# Mutating a nanobody against a bacterial cytotoxin

The starting design is a 118-residue nanobody that sits across a helix and a neighbouring strand of its target, a bacterial cytotoxin. All structures and binding outcomes here are computed predictions, not laboratory measurements.

Target: MRVARDPQFIREFTALPKTMQERATQKLALFLENPRHPSLRVKKMEGRGNVWEARITRDYRFTFEIIGDLCKLRRIGTHDILKRP

Starting nanobody: EVQLVESGGGLVQPGGSLRLSCTASGMISSLFVMGWYRQAPGNQRELAATIFTSGSATYADSVKGRFTISRDKNTVYLQMNSLKPEDTAVYYCHLFQLGVHEDIKAYWGQGTQVTVSS

Structure prediction before any mutation:
């Protein structure tokens, strides 16, 4: 599986607090190794086609979509990204 | 391309210590995490420790208090103290980075054997 990211994802990542950038990077490294790791709490979003979410912390998460063998990272931030994932 | 060069493994008695090192070279962004995964015979590769560019570190529960990860620029060190037979594994240096390419990539070293046996 290839993993790529939208330009929006990078913009949102760099806007995170520095300590959260560190935690997100560690969770993303884990995601590359094992996207089904229980700590990521990956789940498919209802009514959003191929869009999924994963947790970084209680308050922070990221979204991604699966297109064939490509996993494309979409949004990263607080709970509010789920309004437009 | 990124290359990872590992060293420091070996055979040690229970309770002993080893220090692993790994140097990354090539096209490395300012946003990366380095660390160590390990794989014992018959098991899957598991995370042992990671360190972010800021120096912030994360450890697996099984090694907390015994292992210390540190970094000097693109070289990462793993000080392993109070070693136990269950620490016996091949240790792989790992680098994950963002912001260099559209595709996100992880890189792996060739592995170094650590054996803890009396």

Residues are numbered sequentially along each chain. In the nanobody's CDR3 loop, Phe96 rests on the target helix, Leu98 meets target Phe13, and Glu102 and Ile104 pair through their backbones with Arg5 and Val3 of the target strand. CDR2 hydrogen-bonds to target Glu22 and Gln26, while framework Tyr37 and Trp108 lie against target Glu33. Each variant is compared with the template, the best design so far.

## F96E and G99M

Nanobody Phe96 covers target Thr25, Leu28, Ala29 and Leu32, while Gly99 grazes target Arg5. With F96E and G99M, computed binding drops sharply, and no reliable pose emerges. Burying a charge on this largely nonpolar patch is a likely cause, although the mutations are not separated.

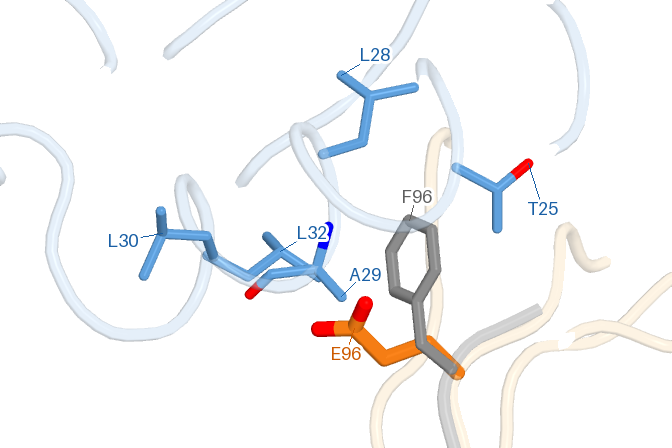
F96E is laid onto the template's pose near target Thr25, Leu28, Ala29 and Leu32, with the old side chain gray, the new one orange and target residues blue. Dashes in these pictures mark polar contacts in a single prediction; the discussion ignores those that don't recur across predictions.

## S54A and F96Q

S54A removes a hydroxyl that bonds to target Glu22, and F96Q replaces the ring on the helix. The pair is predicted to be strongly deleterious. The nanobody cannot be placed with confidence, perhaps because even an uncharged polar group substitutes poorly for the ring.

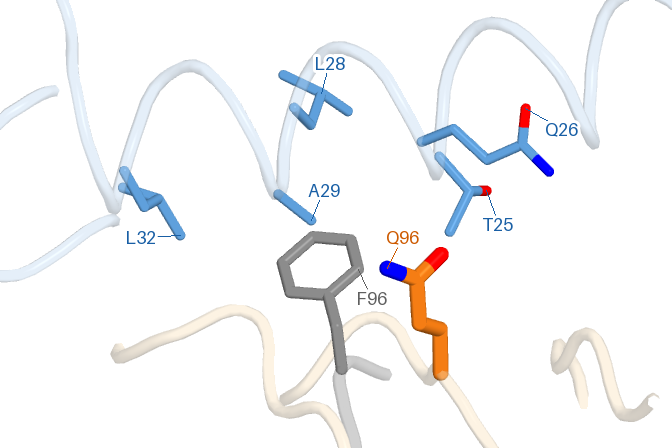
F96Q is shown with target Thr25, Leu28, Ala29 and Leu32.

## F32Y and L98M

Nanobody Phe32 has no lasting target contact, whereas Leu98 touches target Phe13. Together, F32Y and L98M are expected to help, and this variant becomes the template.

Tyr32 still makes no steady contact, but Met98 reaches target Arg5, Phe13 and Leu28, suggesting that its flexible chain fits this surface better. Nanobody Val33, Thr53 and Gly99 gain interactions, while Ser56 and His101 lose hydrogen bonds and Asp103 loses its salt bridge to target Arg2.

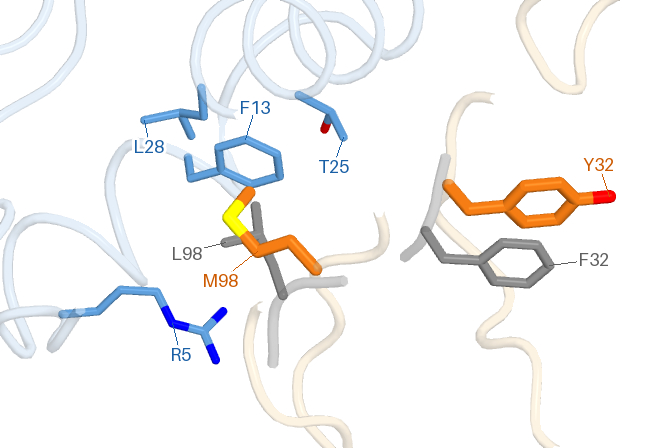
L98M and F32Y are shown with target Arg5, Phe13, Thr25 and Leu28.

## F96Y

F96Y adds a hydroxyl to the ring covering target Thr25, Leu28, Ala29 and Leu32. This mutation alone is expected to hurt severely, leaving no dependable pose. The site probably lacks either room or a bonding partner for the hydroxyl.

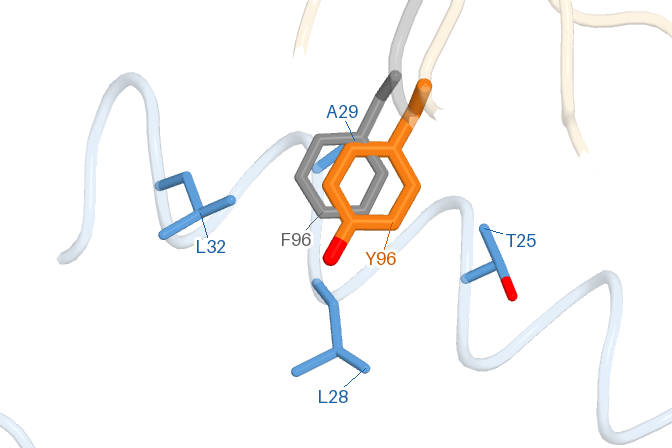
F96Y appears beside target Thr25, Leu28, Ala29 and Leu32.

## T50S, F52Y and S54G

In CDR2, Thr50 touches target Gln26, Phe52 lies against target Glu22 and Gln26, and Ser54 bonds to that glutamate. Combining T50S, F52Y and S54G is predicted to be neutral, so the template stays.

Ser50 and Gly54 largely let go, but Tyr52 adds target Thr25, and nanobody Ser56 bonds to target Glu22 and Gln26. Gains may offset losses.

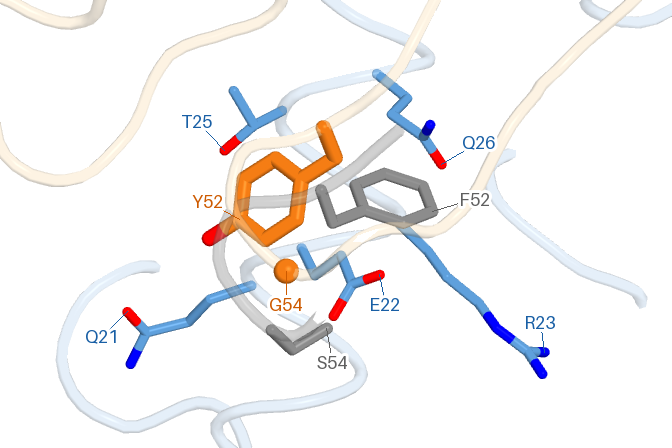
F52Y and S54G are shown with target Glu22, Thr25 and Gln26.

## L31I and V33L

In CDR1, Leu31 contacts target Phe13 and Val33 contacts target Gln26. L31I and V33L leave computed binding about level and are not kept. Ile31 leaves Phe13 and only brushes target Lys18 and Gln21, while Leu33 adds target Thr25, plausibly an even trade.

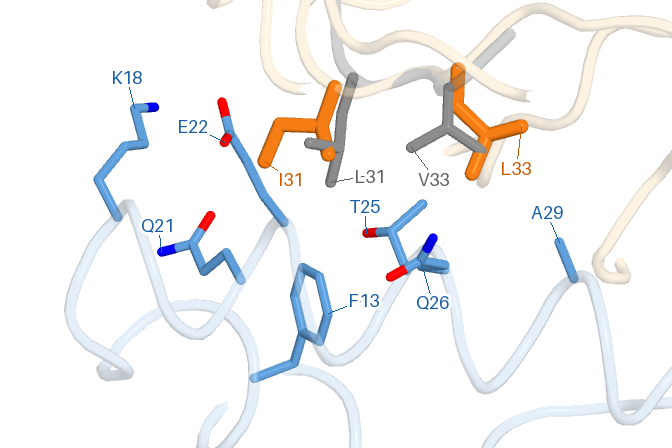
V33L and L31I appear with target Phe13, Lys18, Gln21, Thr25 and Gln26.

## G99D and I104A

Nanobody Gly99 makes a backbone hydrogen bond to target Arg5, and Ile104 leans on target Val3 and Arg5. G99D with I104A is expected to make little difference, and the template is retained.

Asp99 preserves the backbone bond. Ala104 scarcely reaches target Val3, but nanobody Asp103 now rests against it, which may compensate.

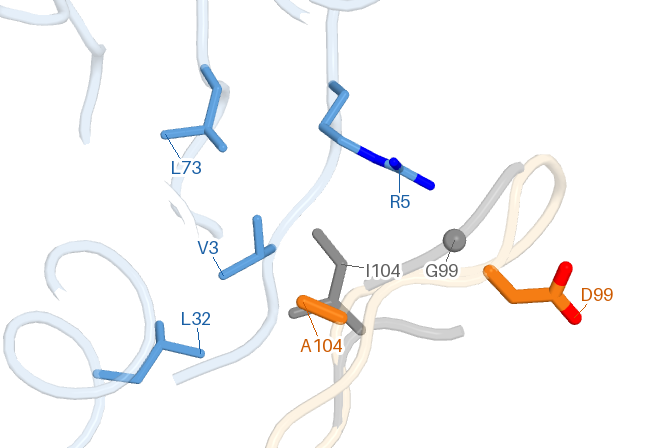
I104A and G99D are shown with target Val3, Arg5, Leu32 and Leu73.

## L31S, T50L and I104W

L31S shortens the side chain at target Phe13, T50L enlarges the one at target Gln26, and I104W enlarges the one at target Val3 and Arg5. Computed binding falls steeply, with no trustworthy pose. Tryptophan may crowd the strand pairing, though either other mutation could contribute.

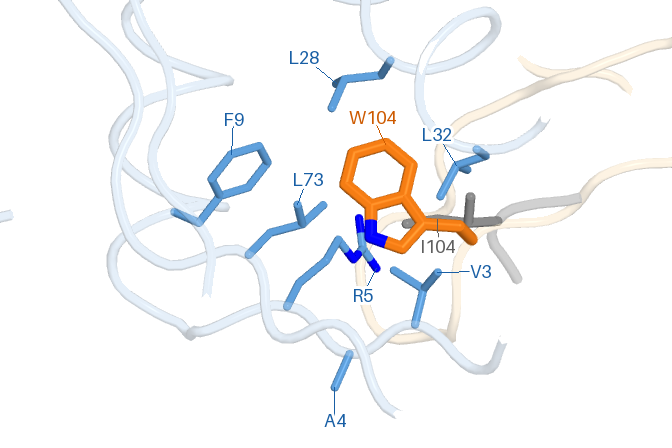
I104W appears among target Val3, Arg5, Phe9, Leu32 and Leu73.

## S54R, F96N and M98L

S54R alters a hydrogen-bond partner of target Glu22, F96N replaces the ring on the helix, and M98L reverts the residue spanning target Arg5, Phe13 and Leu28. The combination is predicted to be highly deleterious, and its placement is uncertain. Since the starting design accommodates Leu98, suspicion falls mainly on the lost ring, with the bulky arginine another possibility.

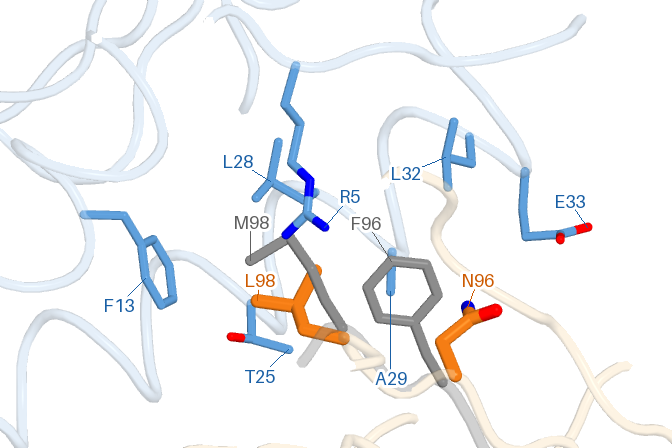
F96N and M98L are shown with target Arg5, Phe13, Leu28, Ala29 and Leu32.

## S54D, G99D and A106L

Nanobody Ser54 and Gly99 bond to target Glu22 and Arg5, respectively, and Ala106 just reaches target Glu33. S54D, G99D and A106L together are expected to hurt greatly. No convincing pose results. G99D was tolerated earlier, so repulsion between Asp54 and target Glu22, or crowding by Leu106, is more likely responsible.

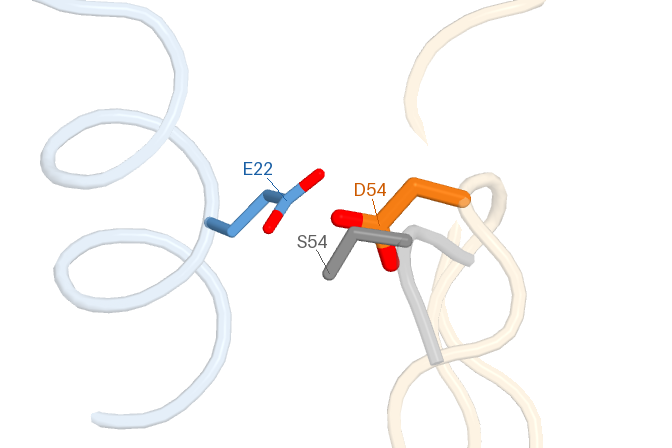
S54D is shown beside target Glu22.

## T50S, F96Y and G99R

T50S trims a neighbour of target Gln26, F96Y modifies the ring on the helix, and G99R changes the residue bonded to target Arg5. Computed binding goes far down, and the pose is unresolved. F96Y alone does similar damage, so it probably suffices as an explanation.

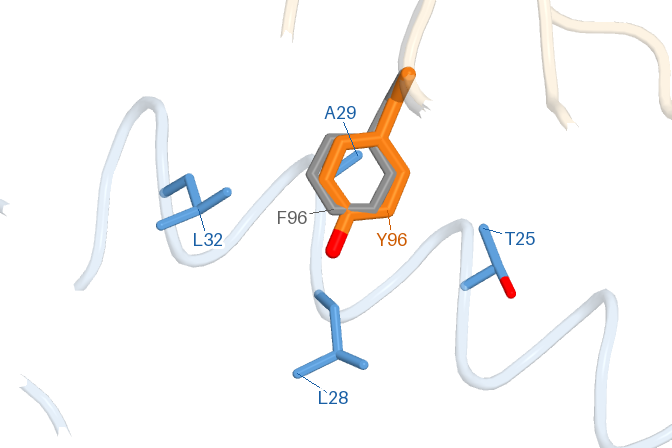
F96Y is drawn with target Thr25, Leu28, Ala29 and Leu32.

## F52L

F52L puts a smaller, aliphatic side chain where a ring lies against target Glu22 and Gln26. The mutation is predicted to be beneficial and joins the template.

Leu52 keeps both contacts. Nanobody Leu31 now meets target Thr25 and His94 meets target Glu33, although Thr53 loses its bond to target Glu22. Reduced bulk may let the nanobody settle better along the helix.

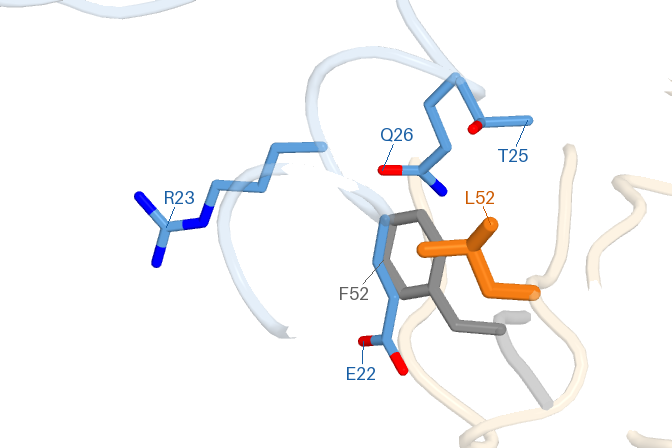
F52L appears with target Glu22, Arg23, Thr25 and Gln26.

## F96Y on the Leu52 template

Nanobody Phe96 still covers target Thr25, Leu28, Ala29 and Leu32. Here F96Y lowers computed binding, though less drastically than before, and is not kept. Tyr96 holds only Ala29 and Leu32 of that patch, and nanobody His94 stops packing against target Glu33. The hydroxyl seems to push the ring out of its seat.

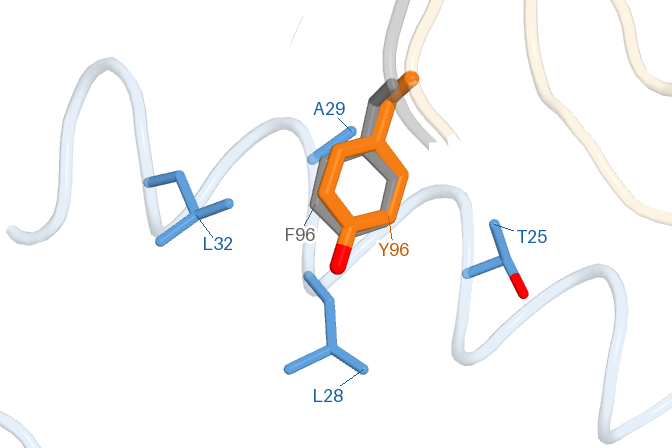
F96Y is shown against target Thr25, Leu28, Ala29 and Leu32.

## T58N, G99P and V100P

Nanobody Thr58 hydrogen-bonds to target Gln26, Gly99 bonds to target Arg5, and Val100 has no stable partner. With T58N, G99P and V100P, computed binding goes up, and all three enter the template.

Asn58 only grazes Gln26, Pro99 keeps the backbone bond, and Pro100 remains without steady contact. Nanobody Val33 and Met98 gain target Thr25 and Asp103 gains target Val3, while Leu31 loses target Gln21 and Glu22. The prolines may stiffen CDR3 in a suitable shape, but their effect is not isolated.

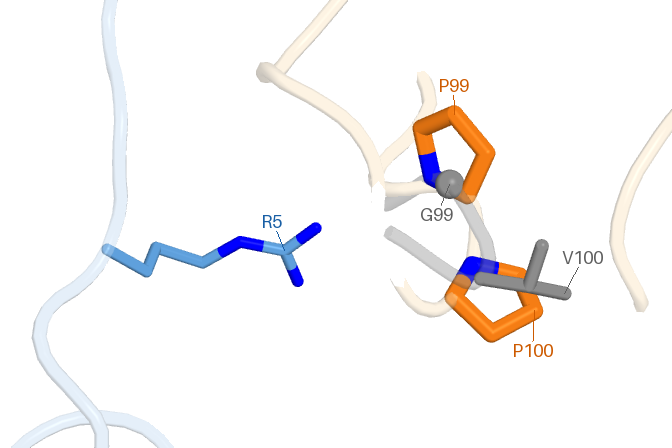
G99P and V100P are shown with target Arg5.

## H101Y

Nanobody His101 makes no persistent target contact in this template. H101Y is predicted to be neutral and is not adopted. Tyrosine finds no partner either, which probably explains the indifference.

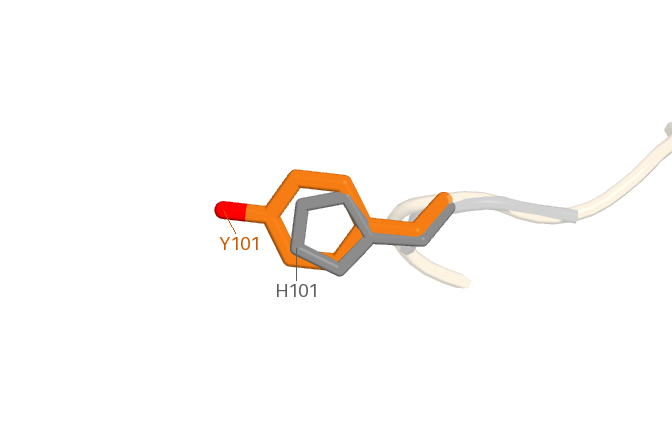
H101Y is shown with no target residue near enough to draw.

## L31I, V33I and K105S

Nanobody Leu31 lightly touches target Phe13 and Thr25, Val33 rests on target Thr25 and Gln26, and Lys105 skims target Leu32. L31I, V33I and K105S are expected to hurt badly, so the template stands.

Ile31 packs more firmly, but Ile33 loses target Thr25 and Ser105 has no steady contact. The template's links from His94 to target Glu33 and from Asp103 to target Arg2, a salt bridge it had regained, also disappear. These distant losses suggest a shifted interface that cannot be assigned to one mutation.

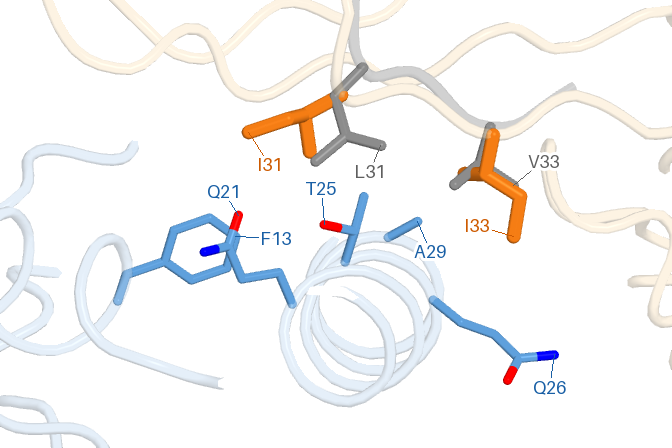
L31I and V33I appear with target Phe13, Thr25 and Gln26.

## The final design and what the target favors

The best design carries F32Y, F52L, T58N, L98M, G99P and V100P. Its predicted binding is far better than the starting nanobody's, with moderate confidence in the modelled interface.

Final nanobody: EVQLVESGGGLVQPGGSLRLSCTASGMISSLYVMGWYRQAPGNQRELAATILTSGSANYADSVKGRFTISRDKNTVYLQMNSLKPEDTAVYYCHLFQMPPHEDIKAYWGQGTQVTVSS

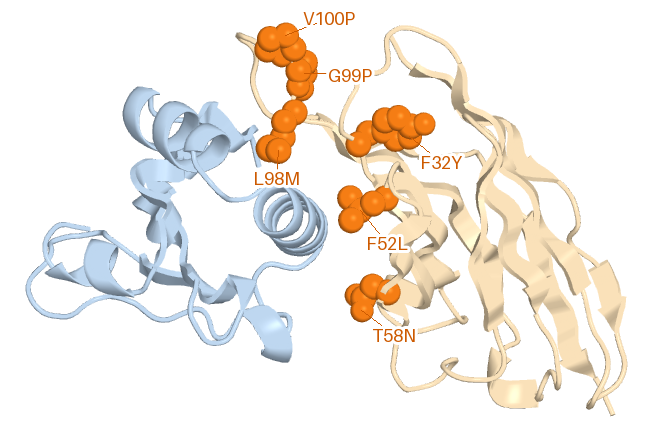
The final complex shows the target in pale blue and the nanobody in pale orange, with mutated side chains as orange spheres.

Above all, the predictions favor phenylalanine at nanobody position 96, seated on target Thr25, Leu28, Ala29 and Leu32. Every variant replacing it, even with tyrosine, lowers computed binding. Leucine is preferred to phenylalanine at position 52, against target Glu22 and Gln26. Flexible, nonpolar Met98 and prolines at 99 and 100 are also favored, although each arrives with other mutations.

Around this core, the modelled interface uses Ser54 to bond with target Glu22, Asp103 to pair with target Arg2, and CDR3 backbone bonds to hold target Val3 and Arg5. Nanobody Tyr37, His94 and Trp108 surround target Glu33. The predictions argue most clearly against polar groups at position 96 and, more tentatively, against charge at 54 or a bulky ring at 104.